Mutating an antibody Fv against a Thermotogota protein

The target is a thiamine-binding protein domain-containing protein from Thermotogota, possibly just one domain of it.

Target sequence, whose residues carry no prefix: MPKVTVSIKVIPAVEDGRLHEVIDRAIEKISSWGMKYEVGPSNTTVEGEFEEIMDRVKELVRYLEQFAKRFVLQLDIDYKVGGITIEEKVSKYR

Starting Fv, numbered sequentially along each of its heavy (H:) and light (L:) chains: VH: QVQLQQWGAGLLKPSETLSLTCGVYGEYTSIISDSWVRQPPGKRLEWIGEIKRSGGTEYHPSLKSRVTISLDMSKNQFSLNLTSVTAADTAVYFCARNNFRQGRRIDPWGQGTLVTVSS VL: DIQMTQSPSFVSASVGDRVTITCRASQGKSYVVAWYQQKPGKAPKLVIYADDKLDSGVPSRFSGSGSGTEFTLTISSLQPEDFATYYCQHNSDIPSFGQGTKLEIK

Predicted starting complex, target first:
């Protein structure tokens, strides 16, 4: 299975005072997966094999239930035959 | 630089509770958790569990029923309680900080405490 | 549940030698590995994180590589202070350490 990147954006349906709490919990969980990742201003991008990332996304959904009764989870999947990495996408801007 | 120092009793009898405390000194930044790791004599390192600033905990499944990790934000300390100890719990116990930027990095580590459970 | 298997368990080498230590994860192809050095009576010290990134202050003779389920730590020119036990660490939920590789002077 090729490496892909998945950018994950969590949009919780909660009061303003709790918004960052839920987002911080999501970032904590994603960071604990042990995959390469970068936290961006609008989302968190993870690099790995597609099936393993998607299993983790399902885990993230179940985890977030503890903190929000409703949320939108947006995924941007950058899939390339032969694979793609975070470094490959951003290296020329660094 | 963050430094960790740990303390607690190192000699226990079977069925007692192991209790260790780790103090955190220095700068604090980034997404982190504070953890306990043990090393039985001559064996590999074994992760026990961790606690996040949010108070959330994660424990190794084989120890979950006996372990509690607690955080005292006011003293900048965290602790390990392991109940109902046996000889199998004899090990050097380390506290250690986990930083999650670009994968788990376990650094720094406390100095270690040899815990011996007598027969 | 991820198990880490290191090879070799033991290396006898001379100062100046190149040494390579390998670590294999039982499953999981997306996860990164860290490498630790431990001297007798001391806590482990981080050497490499995220497969191939040197921790601050670690000499450039240390390098890491690998992906998927196989990872290596290489010391390009062994120094006296490098004799220690080395552990890999894999994380997919519960950190898992290899059994260690003891590197000693010939």
């Amino acid at each position: 299975m090729p490496k892909v990147t998945v950018s994950i954006k969590v949009i919780p349906a909660v009061e303003d005072g709790r918004l960052h709490e839920v987002i911080d919990r999501a970032i904590e969980k994603i960071s604990s997966w042990g995959m390469k990742y970068e936290v961006g201003p609008s989302n968190t991008t993870v690099e790995g094999e597609f099936e393993e990332i998607m299993d983790r996304v399902k885990e993230l959904v179940r985890y977030l239930e503890q903190f929000a009764k409703r949320f939108v989870l947006q995924l941007d999947i950058d899939y390339k035959v032969g694979g793609i990495t975070i470094e490959e996408k951003v290296s020329k801007y660094r | 630089q963050v430094q960790l120092q740990q303390w607690g009793a190192g000699l226990l009898k079977p069925s007692e509770t192991l209790s260790l405390t780790c103090g955190v000194y220095g700068e604090y930044t980034s997404i982190i958790s504070d953890s306990w790791v043990r090393q039985p004599p001559g064996k590999r390192l074994e992760w026990i569990g961790e606690i996040k600033r949010s108070g959330g905990t994660e424990y190794h499944p084989s120890l979950k029923s006996r372990v509690t990790i607690s955080l005292d934000m006011s003293k900048n300390q965290f602790s390990l309680n392991l109940t109902s100890v046996t000889a199998a719990d004899t090990a050097v116990y380390f506290c250690a900080r986990n930083n999650f930027r670009q994968g788990r990095r376990i650094d720094p580590w406390g100095q270690g405490t040899l815990v011996t459970v007598s027969s | 549940d991820i198990q880490m298997t290191q090879s070799p368990s033991f290396v006898s080498a001379s100062v100046g030698d190149r040494v390579t230590i390998t670590c294999r994860a039982s499953q999981g192809k997306s996860y990164v590995v860290a490498w630790y050095q431990q001297k007798p009576g001391k806590a482990p010290k981080l050497v490499i994180y995220a497969d191939d990134k040197l921790d601050s202050g670690v000499p450039s003779r240390f390098s890491g590589s690998g992906s998927g389920t196989e990872f290596t730590l290489t010391i390009s020119s062994l120094q006296p202070e490098d004799f220690a036990t080395y552990y890999c660490q894999h994380n997919s939920d519960i950190p898992s350490f290899g059994q260690g590789t003891k590197l000693e002077i010939k």

All structures and effects on binding here are a prediction model's best guesses, and none was measured.

The first step, H:p.Arg101Leu + L:p.Tyr31Asn, came out behind the starting design in the prediction and was dropped. H:Arg101 in CDR-H3 had only grazed Tyr37, while L:Tyr31 in CDR-L1 had rested on Trp33, Gly34 and Met35 and hydrogen-bonded to Arg56. The mutant could not be placed reliably on the target, and neither mutation can be blamed alone.

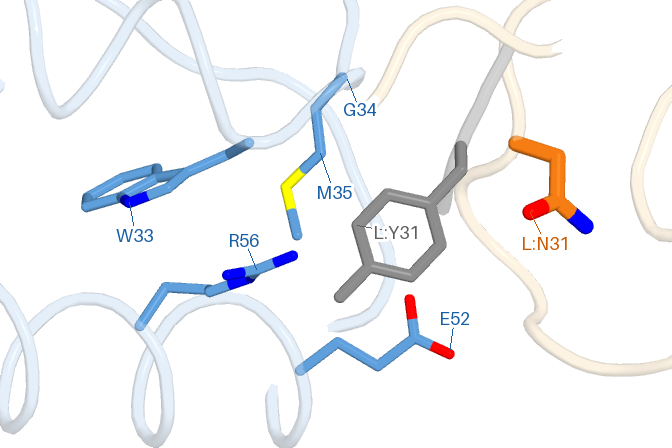
L:p.Tyr31Asn, with the old side chain in gray, the new one in orange, and target residues including Trp33, Gly34, Met35 and Arg56 in blue. Here and below, any dashes link polar atoms that lie close in one sampled model; the text goes by what most predictions agree on, which may be fewer bonds.

With H:p.Ser54Pro, the Fv was expected to be a far stronger binder, and it became the template for further mutations. The CDR-H2 serine had hydrogen-bonded to Arg25. Proline lay against Glu21 and Phe67 and bonded to Arg25 through its backbone, while H:Lys52 gained a salt bridge to Glu28. The rigid ring may have settled the loop against this helix, outweighing the loss of L:Tyr31's contacts with Trp33 and Arg56.

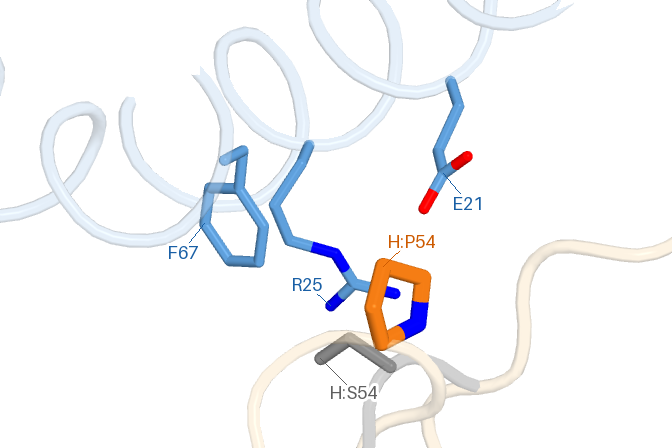
H:p.Ser54Pro near Glu21, Arg25 and Phe67, with the old binder laid onto the new pose.

H:p.Gln102Leu fell far behind the template in the prediction. The CDR-H3 glutamine had touched Val39, on a target strand, and hydrogen-bonded to its backbone. Leucine's side chain cannot make that bond, which may be why no dependable pose emerged.

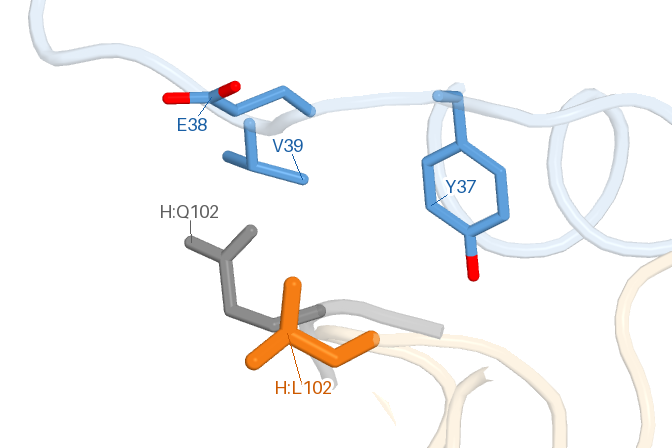
H:p.Gln102Leu near Tyr37, Glu38 and Val39.

A weaker binder was expected from H:p.Arg53Gln + H:p.Arg104Gln, so the template stayed. In CDR-H2, H:Arg53 had bonded to Arg25 through its backbone, whereas glutamine made no lasting contact. In CDR-H3, H:Arg104 had formed a salt bridge with Glu28 and reached Ser31, Ser32 and Tyr37, but its replacement merely leaned on Tyr37. Shedding positive charge near an acidic helix may have hurt, though the two effects cannot be separated.

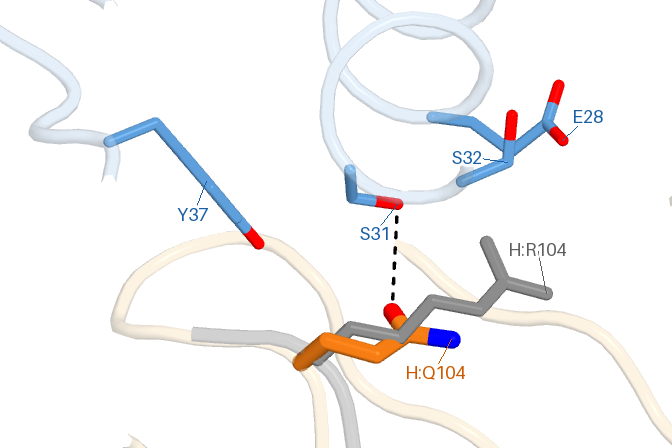
H:p.Arg104Gln near Glu28, Ser31, Ser32 and Tyr37.

H:p.Ile31Leu + H:p.Gly103Gln came out ahead in the prediction and became the new template. In CDR-H1, the branched side chain shifted from Glu21 and Asp24 to Asp24 and Ile27. In CDR-H3, glycine had offered only a backbone bond to Tyr37, while glutamine lay along Lys36 and Tyr37 and hydrogen-bonded to the backbone of Met35 and Tyr37. An amide suits such exposed backbone, although this step could not apportion the gain.

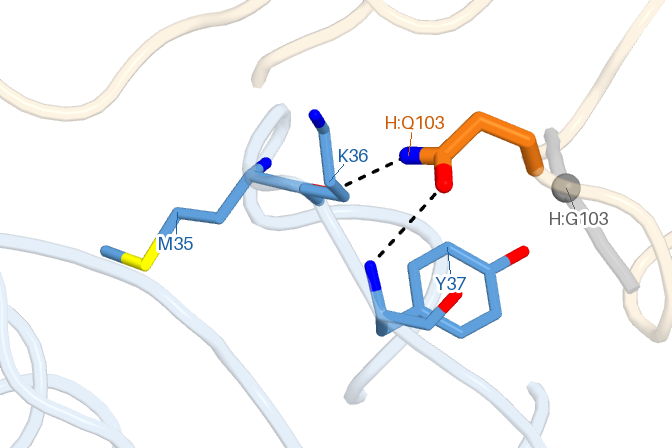
H:p.Gly103Gln near Met35, Lys36 and Tyr37.

The CDR-L1 pair L:p.Lys29His + L:p.Val32Asp was expected to bind much more weakly and was discarded. Histidine lost the backbone bond that L:Lys29 had made to Glu52. Aspartate kept L:Val32's backbone bond to Gly34 and its contact with Lys36, but left Met35, a nonpolar partner ill suited to a carboxylate. CDR-L3 also lost its bonds to Trp33 and Arg56, suggesting that the disturbance spread.

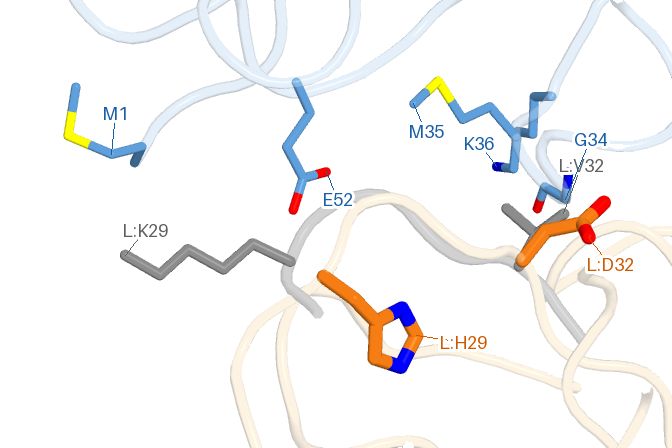
L:p.Lys29His + L:p.Val32Asp near Gly34, Met35, Lys36 and Glu52.

L:p.Asp51Asn finished level with the template in the prediction and was not adopted. Neither residue at this CDR-L2 position held a persistent contact with the target, so the charge apparently mattered little.

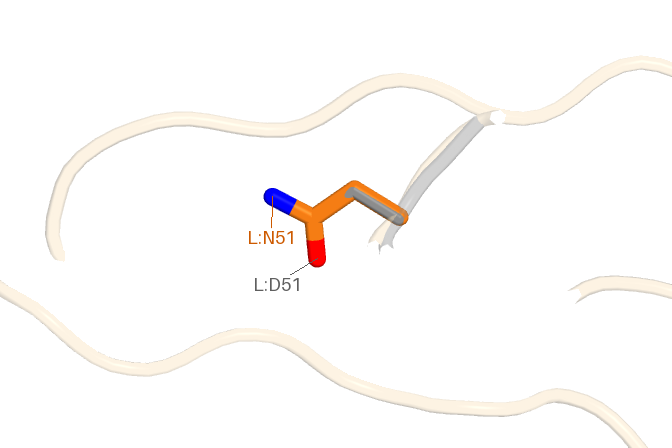
L:p.Asp51Asn, with no target residue close enough to be drawn.

Predicted binding was about unchanged by H:p.Leu31Asn, which was set aside. Leucine had sat against Asp24 and Ile27, whereas asparagine only brushed Asp24. A new salt bridge from H:Arg101 to Asp24 may have compensated, or the leucine's packing may have been worth little.

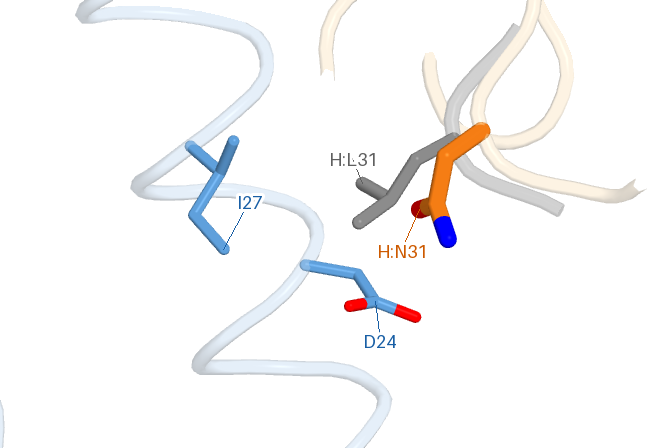
H:p.Leu31Asn near Asp24 and Ile27.

H:p.Leu31Phe was expected to bind about as well as the template, which stayed in place. The ring covered Asp24 and Ile27 just as leucine had. With a small polar residue and an aromatic one both tolerated, this position looked permissive.

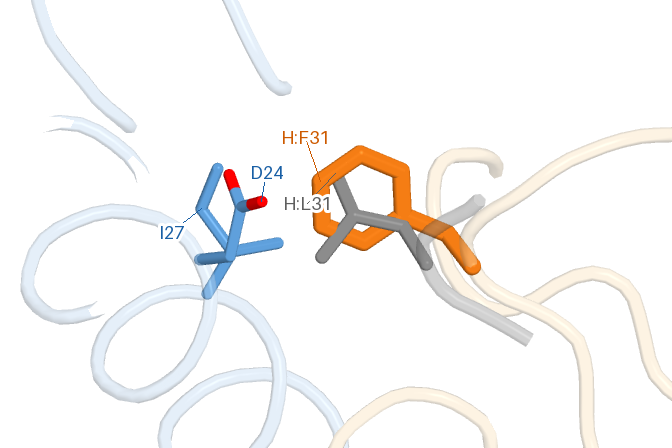
H:p.Leu31Phe near Asp24 and Ile27.

For L:p.Ser92Thr, the prediction was a tie, and serine was retained. In CDR-L3 it had hydrogen-bonded to Arg56 and the backbone of Trp33, while threonine simply rested on Gly34. L:Asp51 picked up a salt bridge to Lys36, perhaps offsetting the lost bonds.

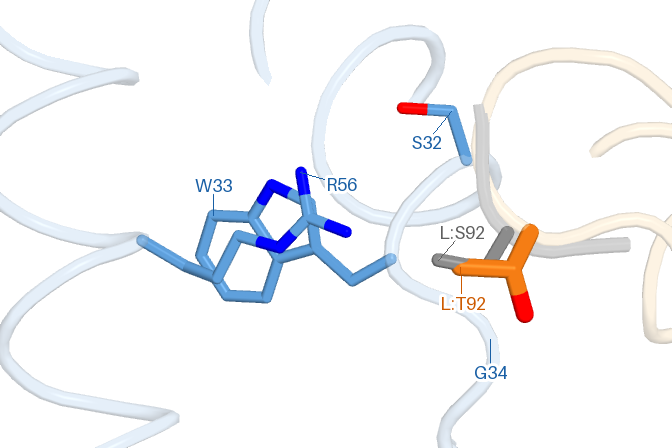
L:p.Ser92Thr near Trp33, Gly34 and Arg56.

L:p.Val32Leu came out behind in the prediction and was left out. Leucine preserved valine's backbone bond to Gly34 and its packing on Met35 and Lys36, and pressed on Gly34 as well. However, L:Ser30 came away from Met35 and Gly48, and H:Arg104 lost its bond to Tyr37. The longer side chain may have nudged its neighbors out of place.

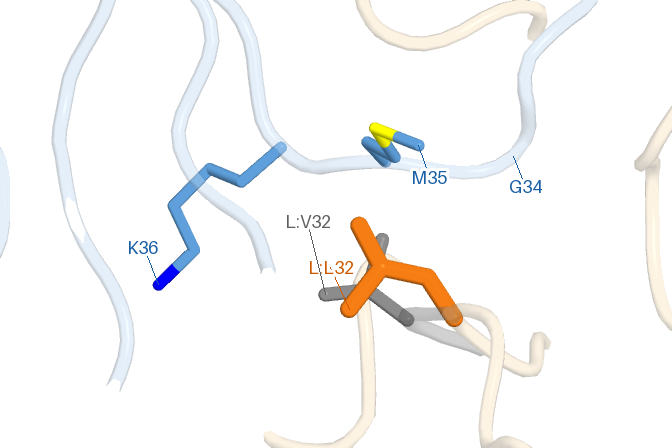
L:p.Val32Leu near Gly34, Met35 and Lys36.

H:p.Arg104Val was expected to be neither stronger nor weaker, so arginine stayed. Valine gave up the hydrogen bonds to Ser31 and Tyr37 but nestled against both residues, and L:Lys53 gained a salt bridge to Glu87. In this template, where H:Arg104 no longer paired with Glu28, its charge seemed dispensable.

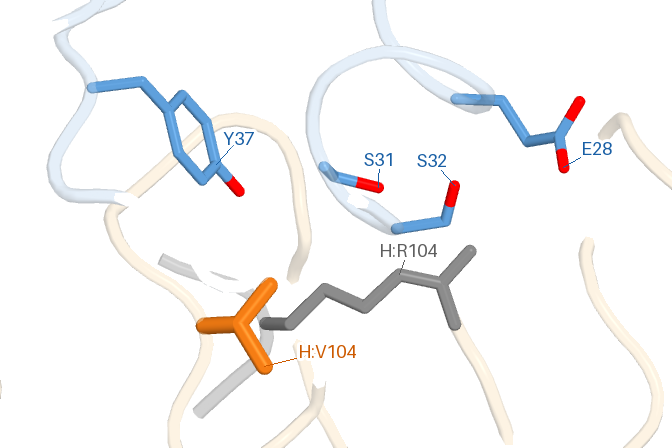
H:p.Arg104Val near Glu28, Ser31, Ser32 and Tyr37.

The prediction put L:p.Val32Tyr far behind the template. Tyrosine reached Lys36 and Tyr37 and hydrogen-bonded to the latter's backbone, but valine's hold on Gly34 and Met35 was gone. H:Gln103 and L:Ser30 also lost contact with Met35. Like the leucine result, this suggested a site with little spare room.

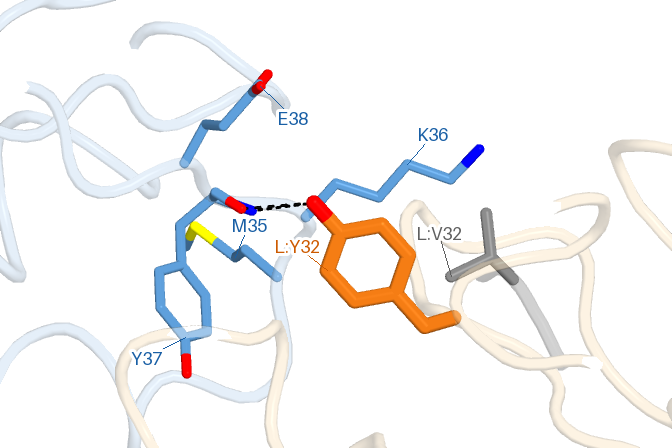
L:p.Val32Tyr near Met35, Lys36, Tyr37 and Glu38, with the old binder laid onto the new pose.

L:p.Ala50Glu + L:p.Asp93Leu gave what was expected to be a far weaker binder and went no further. In CDR-L2, glutamate only skimmed Lys36, as alanine had. In CDR-L3, leucine kept the backbone bond to Ser32 and ended the unfavorable closeness of L:Asp93 to Glu59, but sacrificed the salt bridge to Arg56. H:Gln103 also lost its bonds to the target backbone. The missing salt bridge is a plausible cause, though neither mutation was tried alone.

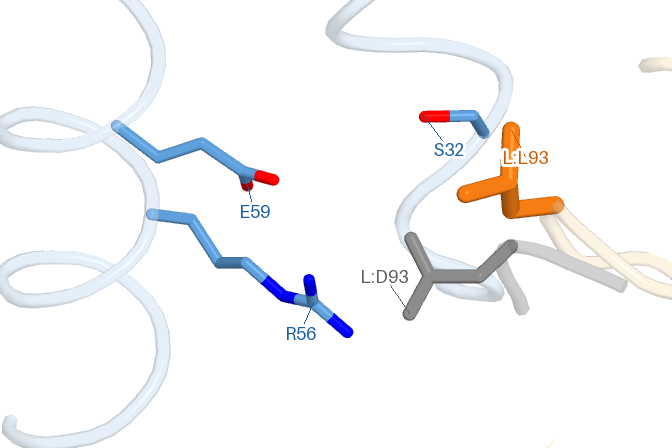
L:p.Asp93Leu near Ser32, Arg56 and Glu59.

H:p.Phe100Tyr + L:p.Lys29Arg kept pace with the template in the prediction without replacing it. The CDR-H3 tyrosine reproduced phenylalanine's packing on Glu28 and Ser31 and its backbone bond to Tyr37. Arginine kept lysine's backbone bond to Glu52 and added a contact with Glu49. Both swaps preserved the original chemistry, which probably explains the tie.

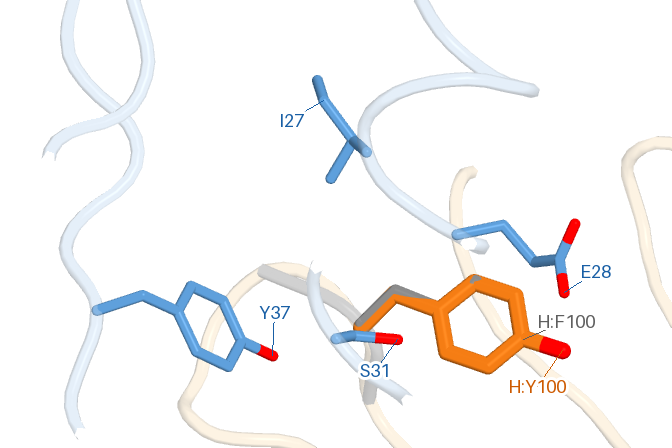
H:p.Phe100Tyr near Ile27, Glu28, Ser31 and Tyr37.

Weaker binding was predicted for H:p.Leu31Trp + H:p.Gln103Val, and the pair was dropped. Tryptophan occupied leucine's place on Asp24 and Ile27. Valine hardly reached Lys36 or Tyr37 and lost glutamine's bonds to the target backbone, while H:Phe100 and H:Arg104 loosened their hold on Ser31. Given the earlier tolerance at H:Leu31, losing the glutamine was the likelier cause, though tryptophan's bulk could have contributed.

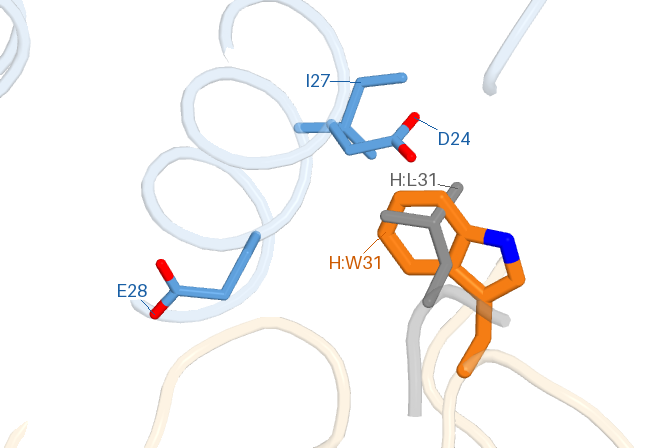
H:p.Leu31Trp near Asp24, Ile27 and Glu28.

L:p.Tyr31Leu came out ahead in the prediction and took over as the template. Tyrosine's contacts had by now dwindled to packing on Gly34, which leucine maintained, and L:Lys29 newly leaned on Glu52. A smaller nonpolar residue may fit more comfortably here, but the contacts do not really explain the gain.

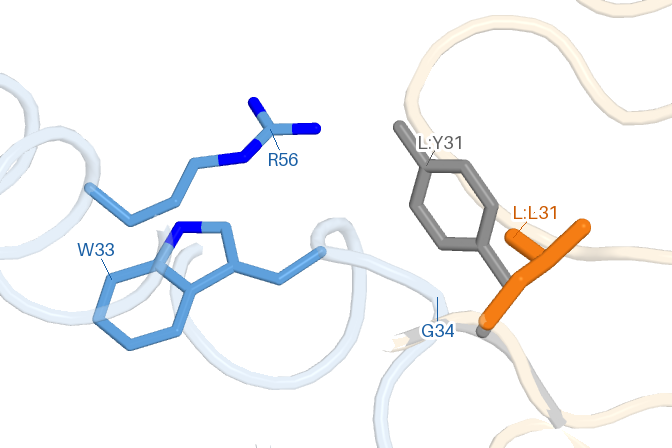
L:p.Tyr31Leu near Trp33, Gly34 and Arg56.

H:p.Arg104Ile + L:p.Ser30Glu was expected to be a much weaker binder and was not kept. Isoleucine retained the backbone bond to Tyr37 but lost Ser31. In CDR-L1, L:Ser30 had tucked against Met35 and Gly48 and hydrogen-bonded to Glu52 and the backbone of Glu49. Glutamate traded all this for a salt bridge to Lys3. Since valine had been tolerated in place of H:Arg104, suspicion falls mainly on putting a larger, negative residue beside the target's glutamates.

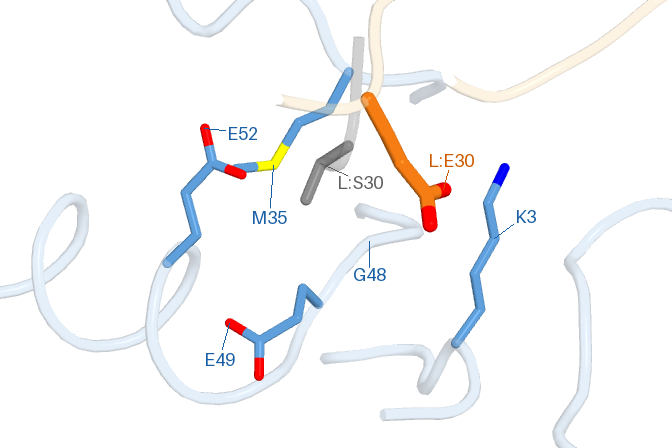
L:p.Ser30Glu near Lys3, Met35, Gly48, Glu49 and Glu52.

The best design overall carried H:p.Ile31Leu + H:p.Ser54Pro + H:p.Gly103Gln + L:p.Tyr31Leu. It had a confidently modelled interface and was expected to be a far stronger binder than the starting Fv.

Final sequence: VH: QVQLQQWGAGLLKPSETLSLTCGVYGEYTSLISDSWVRQPPGKRLEWIGEIKRPGGTEYHPSLKSRVTISLDMSKNQFSLNLTSVTAADTAVYFCARNNFRQQRRIDPWGQGTLVTVSS VL: DIQMTQSPSFVSASVGDRVTITCRASQGKSLVVAWYQQKPGKAPKLVIYADDKLDSGVPSRFSGSGSGTEFTLTISSLQPEDFATYYCQHNSDIPSFGQGTKLEIK

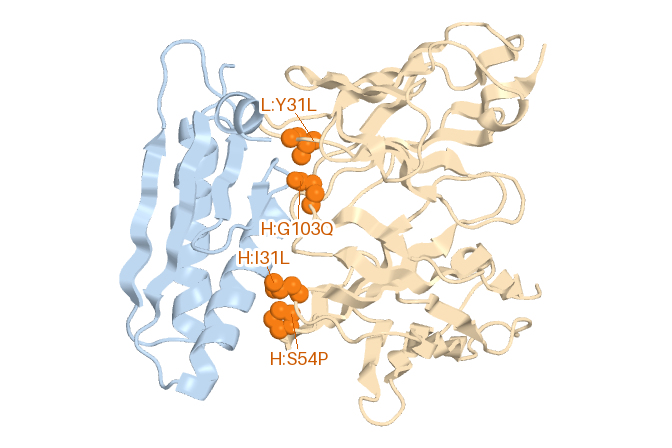
The whole final complex, with the target in pale blue, the binder in pale orange and the side chains that differ from the start as orange spheres.

Against this target, the predictions favor a binder that grips the backbone from Gly34 to Val39 and is braced on the helices on either side. Glutamines at H:102 and H:103 suit that backbone, and a compact valine at L:32 fits against Gly34, Met35 and Lys36, with leucine preferred to tyrosine at L:31. Along the helix bearing Arg25 and Glu28, they favor proline at H:54, with lysine at H:52 supplying a salt bridge and an aromatic ring at H:100 covering Glu28 and Ser31. On the other side, a small hydroxyl at L:30 appears to suit Glu49 and Glu52, and aspartate at L:93 complements Arg56.

H:31, H:104, L:51 and L:92 each accepted some change at little predicted cost. The changes to avoid are extra bulk at L:32 and leucine at H:102. On the less certain evidence of paired mutations, the predictions also disfavor negative charge at L:30 or L:32 and nonpolar replacements at H:103 or L:93.